# An antibody Fv against a TPR repeat protein

The starting design is an antibody Fv that sits against the helices of a TPR repeat-containing protein from Desulfatibacillum aliphaticivorans. Nobody has measured binding here: every structure and outcome is a computed prediction.

The target, possibly one domain of the protein: MLGKFDQAEPLYKRAMQITEKTYGRNNPNTANVLFNTGLLCYSRKEYKKAVELVAEATDIMEKTLGADHPETIRYKDNLKNLRKMMD

The starting design: VH: QVQLVQSGAEVKKPGASVKVSCKASGYISPGEAISWVRQAPGQGIEWMGWIILQDGLNNYAQKVQGRVTMTTDRSTSTAYMDLRSLRSDDTAVYYCARTYIGGDSEEASEFAFDVWGQGTTVTVSS VL: DVVMTQSPLSLPVTLGQPASISCRSSQSLLDPPDPVDLNWFQQRPGQSPRRLIYKVSNRSSGVPDRFSGSGSGTDFTLKISRVEAEDVGFYYCMQYSVVPTTFGGGTKVEIK

Numbering runs sequentially along each chain. Binder residues are marked VH or VL, and unmarked residues are the target's.

CDR-H2 makes most of the contact. VH Leu57 lies among Tyr42, Asn78, Leu82 and Met85, while VH Trp50 meets Leu39. VH Asn58 hydrogen-bonds to Arg74 and Asn78, and VH Asn59 to Asn36. VH Ile52 and, from CDR-H3, VH Ile101 both lean on Tyr42.

## Step 1: VH Leu57His

Can histidine replace the leucine in CDR-H2? Predicted binding is far weaker. The leucine has largely nonpolar neighbours in Tyr42, Leu82 and Met85, which probably suit a polar ring badly. The variant cannot be placed reliably on the target, so its contacts are unknown.

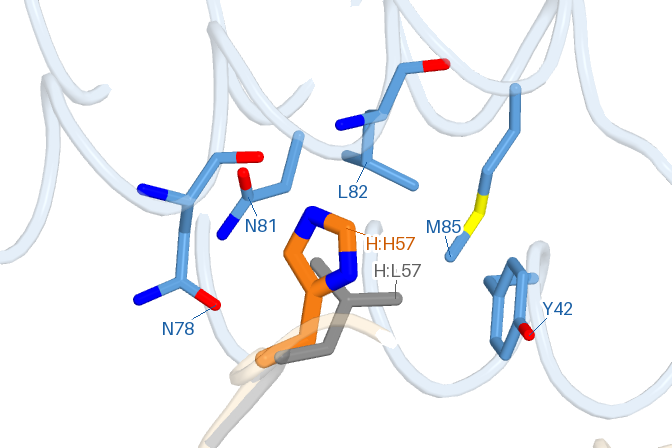
VH Leu57His overlaid on the earlier pose, with the old side chain gray, the new one orange, and target residues including Tyr42 and Leu82 blue. Only one of the repeated predictions is pictured each time, with dashes for its possible hydrogen bonds; the discussion ignores those that don't recur across predictions.

## Step 2: VL Asp34Gly

What if this CDR-L1 aspartate loses its side chain? The design scores about level with the start. Either residue only grazes Gln7. Elsewhere, VL Asp31 gains a salt bridge to Arg14 and VL Pro32 meets Leu11, without evident benefit, and the mutation is not kept.

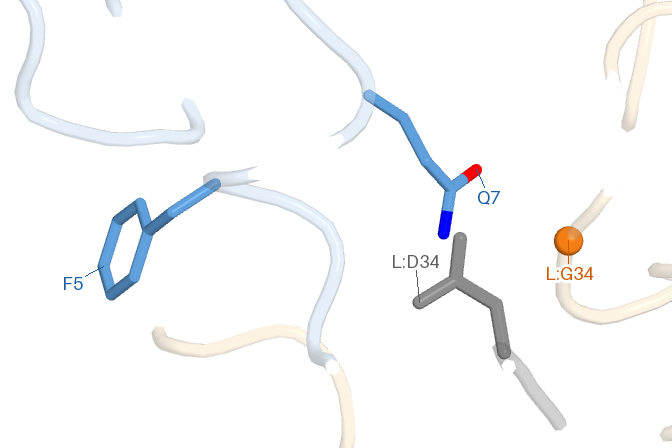
VL Asp34Gly beside target Phe5 and Gln7.

## Step 3: VH Leu57Ser

Would a small serine serve in the leucine's place? It makes a far poorer predicted binder, with no dependable pose. Being short and polar, serine presumably leaves the space between Tyr42 and Leu82 unfilled.

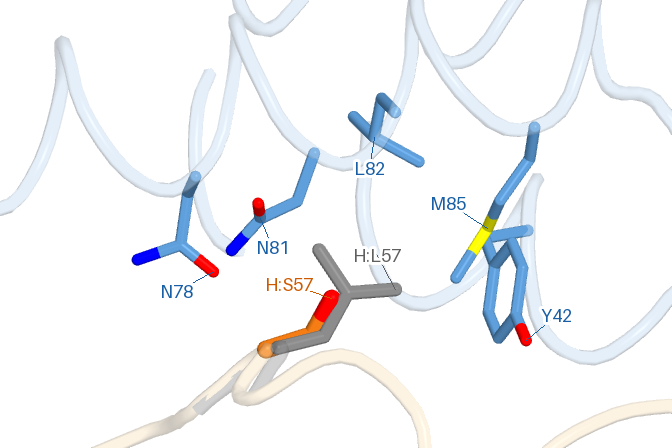
VH Leu57Ser overlaid on the earlier pose, among target Tyr42, Asn78, Leu82 and Met85.

## Step 4: VH Leu57Gln and VH Ile101Trp

How do glutamine in CDR-H2 and tryptophan in CDR-H3 fare together? The pair scores far below the start. Both original residues touch Tyr42, and the variant's placement is uncertain. Added polarity, added bulk or both could be responsible.

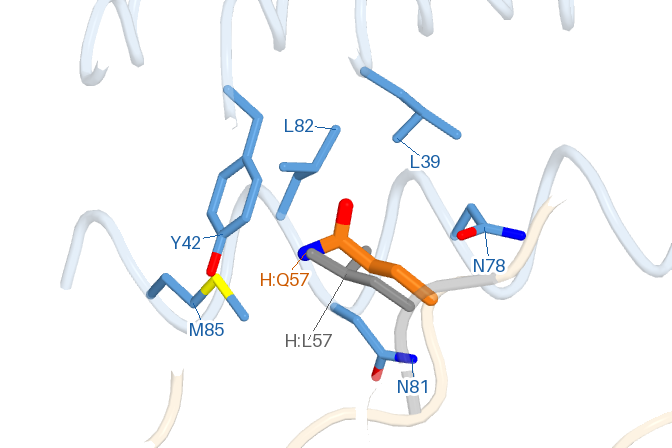
VH Leu57Gln overlaid on the earlier pose, near target Leu39, Tyr42 and Leu82.

## Step 5: VH Ile101Trp

What does the tryptophan do alone? Predicted binding is weaker than at the start, and no trustworthy pose emerges. An indole may be too large for the isoleucine's place against Tyr42. The loss is smaller than in step 4, suggesting that the glutamine does harm of its own.

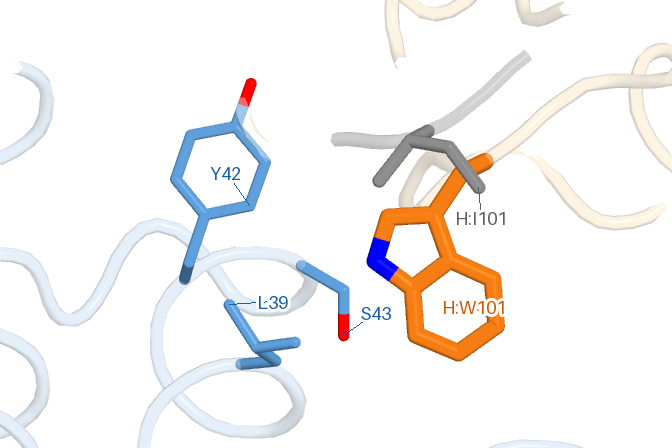
VH Ile101Trp beside target Leu39, Tyr42 and Ser43.

## Step 6: VH Leu57Phe and VL Pro33Arg

What about phenylalanine for the leucine, along with arginine in CDR-L1? This is a much poorer predicted binder, again without a reliable placement. Phenylalanine is nonpolar but may be the wrong shape. VL Pro33 has no lasting target contact, yet losing it could loosen its loop, so neither mutation can be singled out.

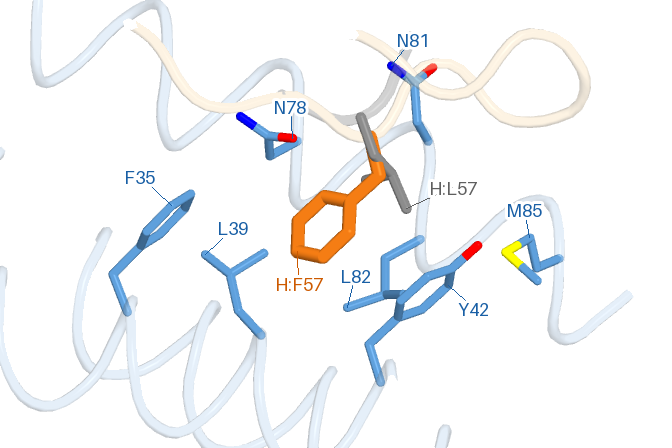
VH Leu57Phe among target Phe35, Leu39, Tyr42 and Leu82.

## Step 7: VH Phe111Pro and VL Asp31Trp

What comes of proline in CDR-H3 and tryptophan in CDR-L1? Predicted binding is stronger, and both mutations enter the running best. Where VL Asp31 only brushes Gln7, the tryptophan rests against Leu11, plausibly burying nonpolar surface. VH position 111 makes no steady contact before or after, but proline could shape the loop, so the credit belongs to the pair.

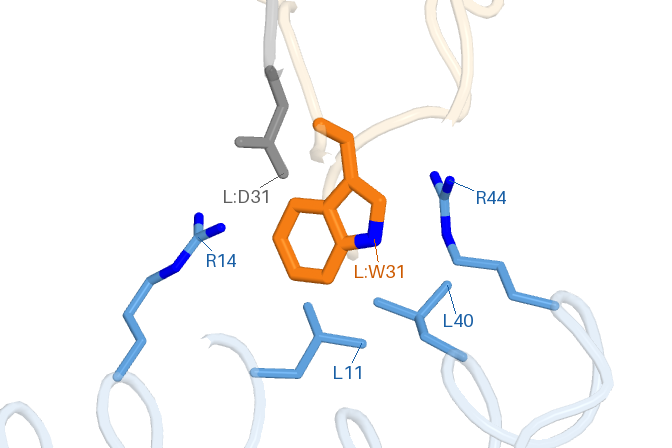
VL Asp31Trp, with the old binder overlaid on the new pose, near target Leu11, Arg14, Leu40 and Arg44.

## Step 8: VH Asn58Thr and VH Gly103Lys

How does the design take threonine in CDR-H2 with lysine in CDR-H3? It scores far below the running best, and its pose is unresolved. Threonine may not reproduce the asparagine's hydrogen bonds to Arg74 and Asn78. The glycine lies lightly against Ser43 and Lys45, where a lysine could bring crowding and charge repulsion.

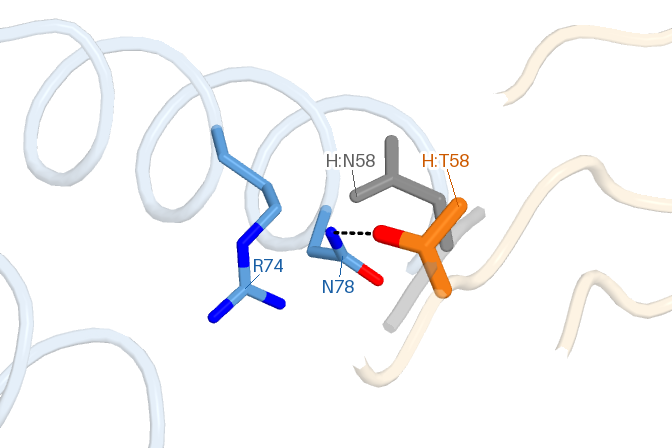
VH Asn58Thr beside target Arg74 and Asn78.

## Step 9: VH Gly103Thr and VL Trp31Ile

What if that glycine becomes threonine and the CDR-L1 tryptophan becomes isoleucine? The result is a poorer predicted binder. VH Thr103 forms a backbone-to-backbone hydrogen bond with Ser43 and touches Arg44, while VL Ile31 keeps Leu11 and also reaches Arg44. VH Asp55 loses Met85, but with so much gained, the contacts do not clearly explain the decline.

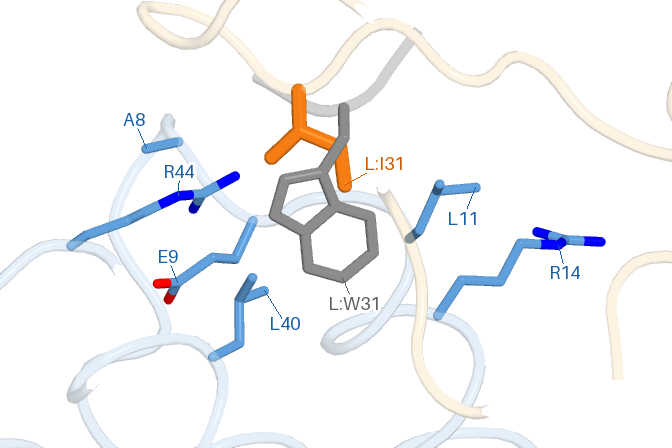
VL Trp31Ile near target Leu11, Leu40 and Arg44.

## Step 10: VL Thr101Tyr

Does a tyrosine in CDR-L3 change anything? It scores above the running best and is carried forward. Neither threonine nor tyrosine holds a steady contact with the target. The ring might support neighbouring loops, but that is conjecture.

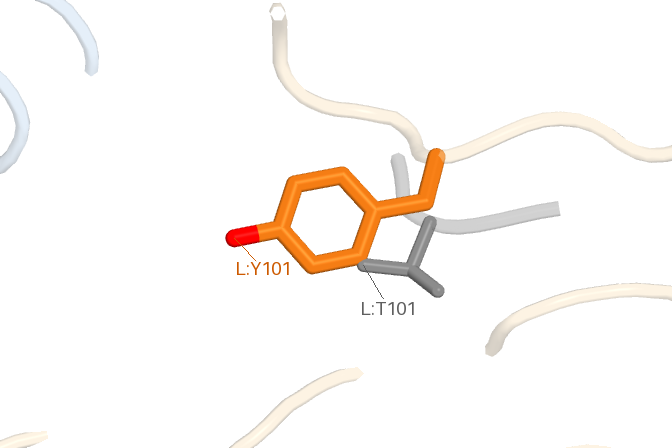
VL Thr101Tyr, with no target residue near enough to draw.

## Step 11: VL Leu29Phe and VL Val98Asn

What follows from phenylalanine in CDR-L1 and asparagine in CDR-L3? Predicted binding is essentially unchanged, and neither is kept. VL position 29 stays out of regular contact. The asparagine gives up the valine's contacts with Leu11 and Tyr12, which therefore seem dispensable, unless the phenylalanine compensates.

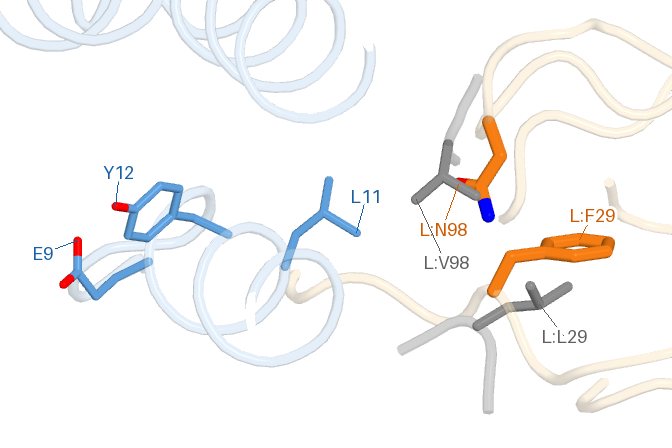
VL Val98Asn and VL Leu29Phe with target Glu9, Leu11 and Tyr12.

## Step 12: VH Asp55Asn and VH Asp104Gly

What happens when two VH aspartates give way to neutral residues? The design is a better predicted binder and becomes the running best. VH Asn55 keeps the backbone hydrogen bond to Asn81 but lets go of Met85. VH Gly104 makes a backbone hydrogen bond to Lys45, which the aspartate only skims, and VH Leu57 trades a contact with Leu39 for one with Asn81. Less charge or a more flexible backbone could each help.

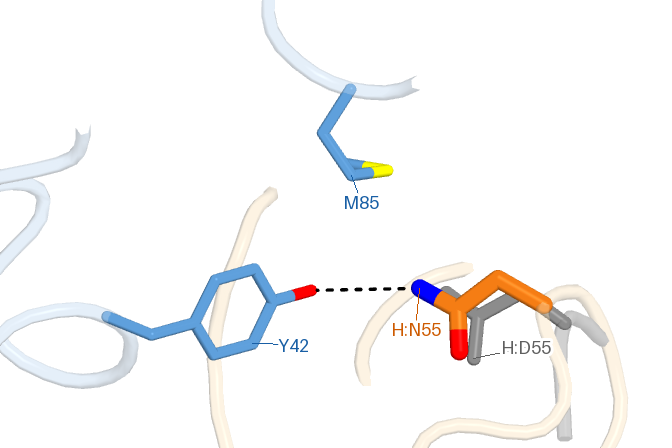
VH Asp55Asn beside target Tyr42 and Met85.

## Step 13: VH Gly104Asp and VH Ala112Ser

And if the CDR-H3 aspartate returns, with a serine further along the loop? The variant roughly ties with the running best, which stands. The bond to Lys45 disappears, and VH position 112 has no steady contact either way. This hints that VH Asn55 matters more in step 12, though it is never tested alone.

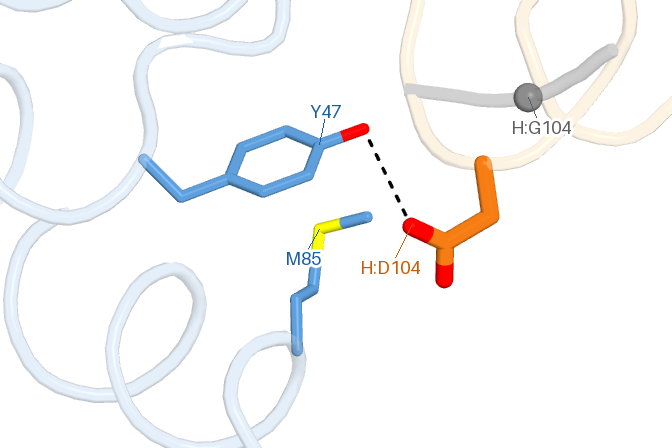
VH Gly104Asp with target Tyr47 and Met85.

## Step 14: VL Leu30Asp and VL Trp31Asp

Can CDR-L1 exchange two nonpolar residues for acids? Predicted binding stays about the same, and the running best is retained. VL Trp31, by now lying against Leu40 and Arg44, becomes an aspartate that touches Leu11 and forms a salt bridge with Arg44. VL Asp34 also pairs with Arg44, VL Val99 meets Asn36, and VL position 30 remains peripheral. These gains may offset the lost ring and the like charge of Glu9 near VL Asp31.

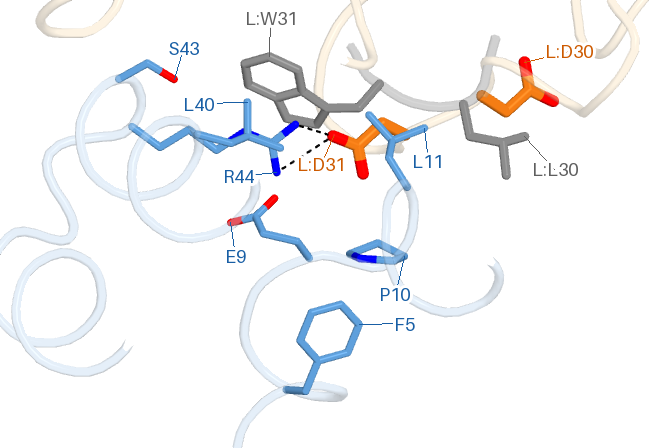
VL Trp31Asp and VL Leu30Asp near target Glu9, Leu11, Leu40 and Arg44.

## Step 15: VH Asn58Thr and VL Trp31Asp

How does aspartate at VL position 31 combine with the CDR-H2 threonine? Predicted binding is far weaker. VL Asp31 again pairs with Arg44 close to Glu9. VH Thr58 still hydrogen-bonds to Asn78 but loses Arg74, and VH Asn59 slips off Phe35. Since the aspartate is tolerated in step 14, the threonine is the likelier cause.

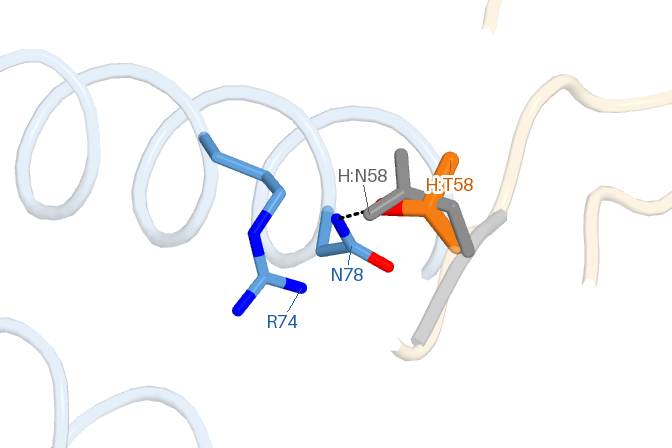
VH Asn58Thr with target Arg74 and Asn78.

## Step 16: VH Leu57Val and VL Trp31Ala

What if both side chains shrink but stay nonpolar? The variant scores below the running best. Leucine reaches Tyr42, Asn78, Asn81 and Leu82, whereas valine retains only Leu82. VL Ala31 loses Leu40 and Arg44 and merely grazes Gln7. VH Gln62 gains Asn32, but lost packing at either mutated site probably outweighs that.

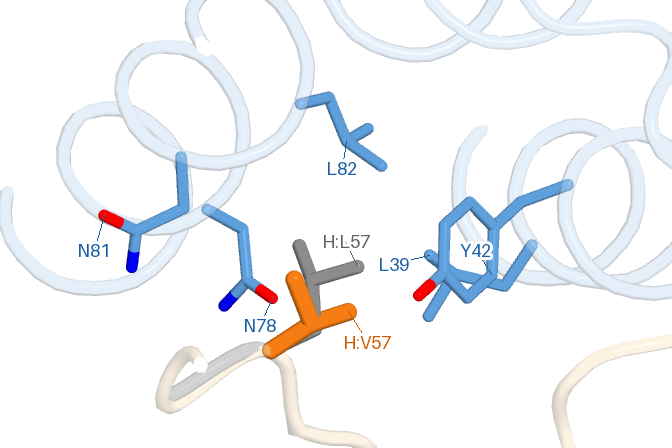
VH Leu57Val among target Tyr42, Asn78, Asn81 and Leu82.

## The final design

The best design is the one from step 12: VH: QVQLVQSGAEVKKPGASVKVSCKASGYISPGEAISWVRQAPGQGIEWMGWIILQNGLNNYAQKVQGRVTMTTDRSTSTAYMDLRSLRSDDTAVYYCARTYIGGGSEEASEPAFDVWGQGTTVTVSS VL: DVVMTQSPLSLPVTLGQPASISCRSSQSLLWPPDPVDLNWFQQRPGQSPRRLIYKVSNRSSGVPDRFSGSGSGTDFTLKISRVEAEDVGFYYCMQYSVVPYTFGGGTKVEIK

It carries VH Asp55Asn, VH Asp104Gly, VH Phe111Pro, VL Asp31Trp and VL Thr101Tyr. Its predicted binding is far stronger than the start's, and its interface is modelled with confidence.

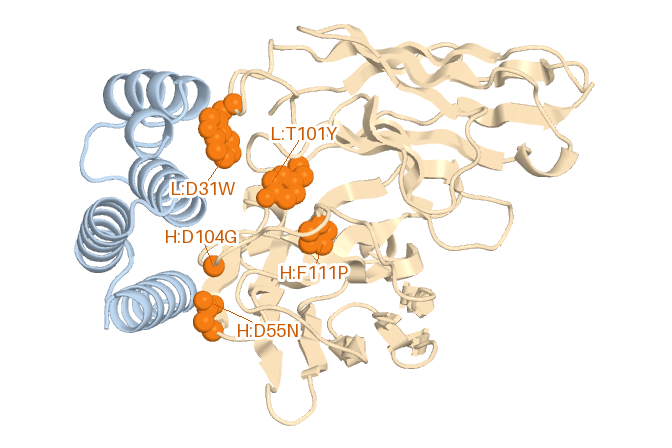
The final complex, with the target pale blue, the binder pale orange and side chains that differ from the start as orange spheres.

## What does this target want?

The predictions favor keeping the core of CDR-H2. VH position 57 prefers leucine, nonpolar and long enough to reach both Tyr42 and Leu82: every variant replacing it scores lower, though only histidine and serine are tested alone. VH position 58 appears to need asparagine's amide to engage Arg74 as well as Asn78. Around them, VH Trp50 and VH Ile52 cover Leu39 and Tyr42, VH Asn59 bonds to Asn36, and VH position 101 favors isoleucine over tryptophan.

The edges look more tolerant. VL position 31 can meet the surface around Leu11 and Arg44 with tryptophan or, alongside VL Asp30, with a salt-bridging aspartate. VL Tyr101 helps without steady contact, while VH Asn55, VH Gly104 and VH Pro111 are supported only as members of pairs.

The predictions argue against polar or shortened side chains at VH position 57, threonine at VH position 58, bulk at VH position 101 and, less certainly, replacing VH Gly103.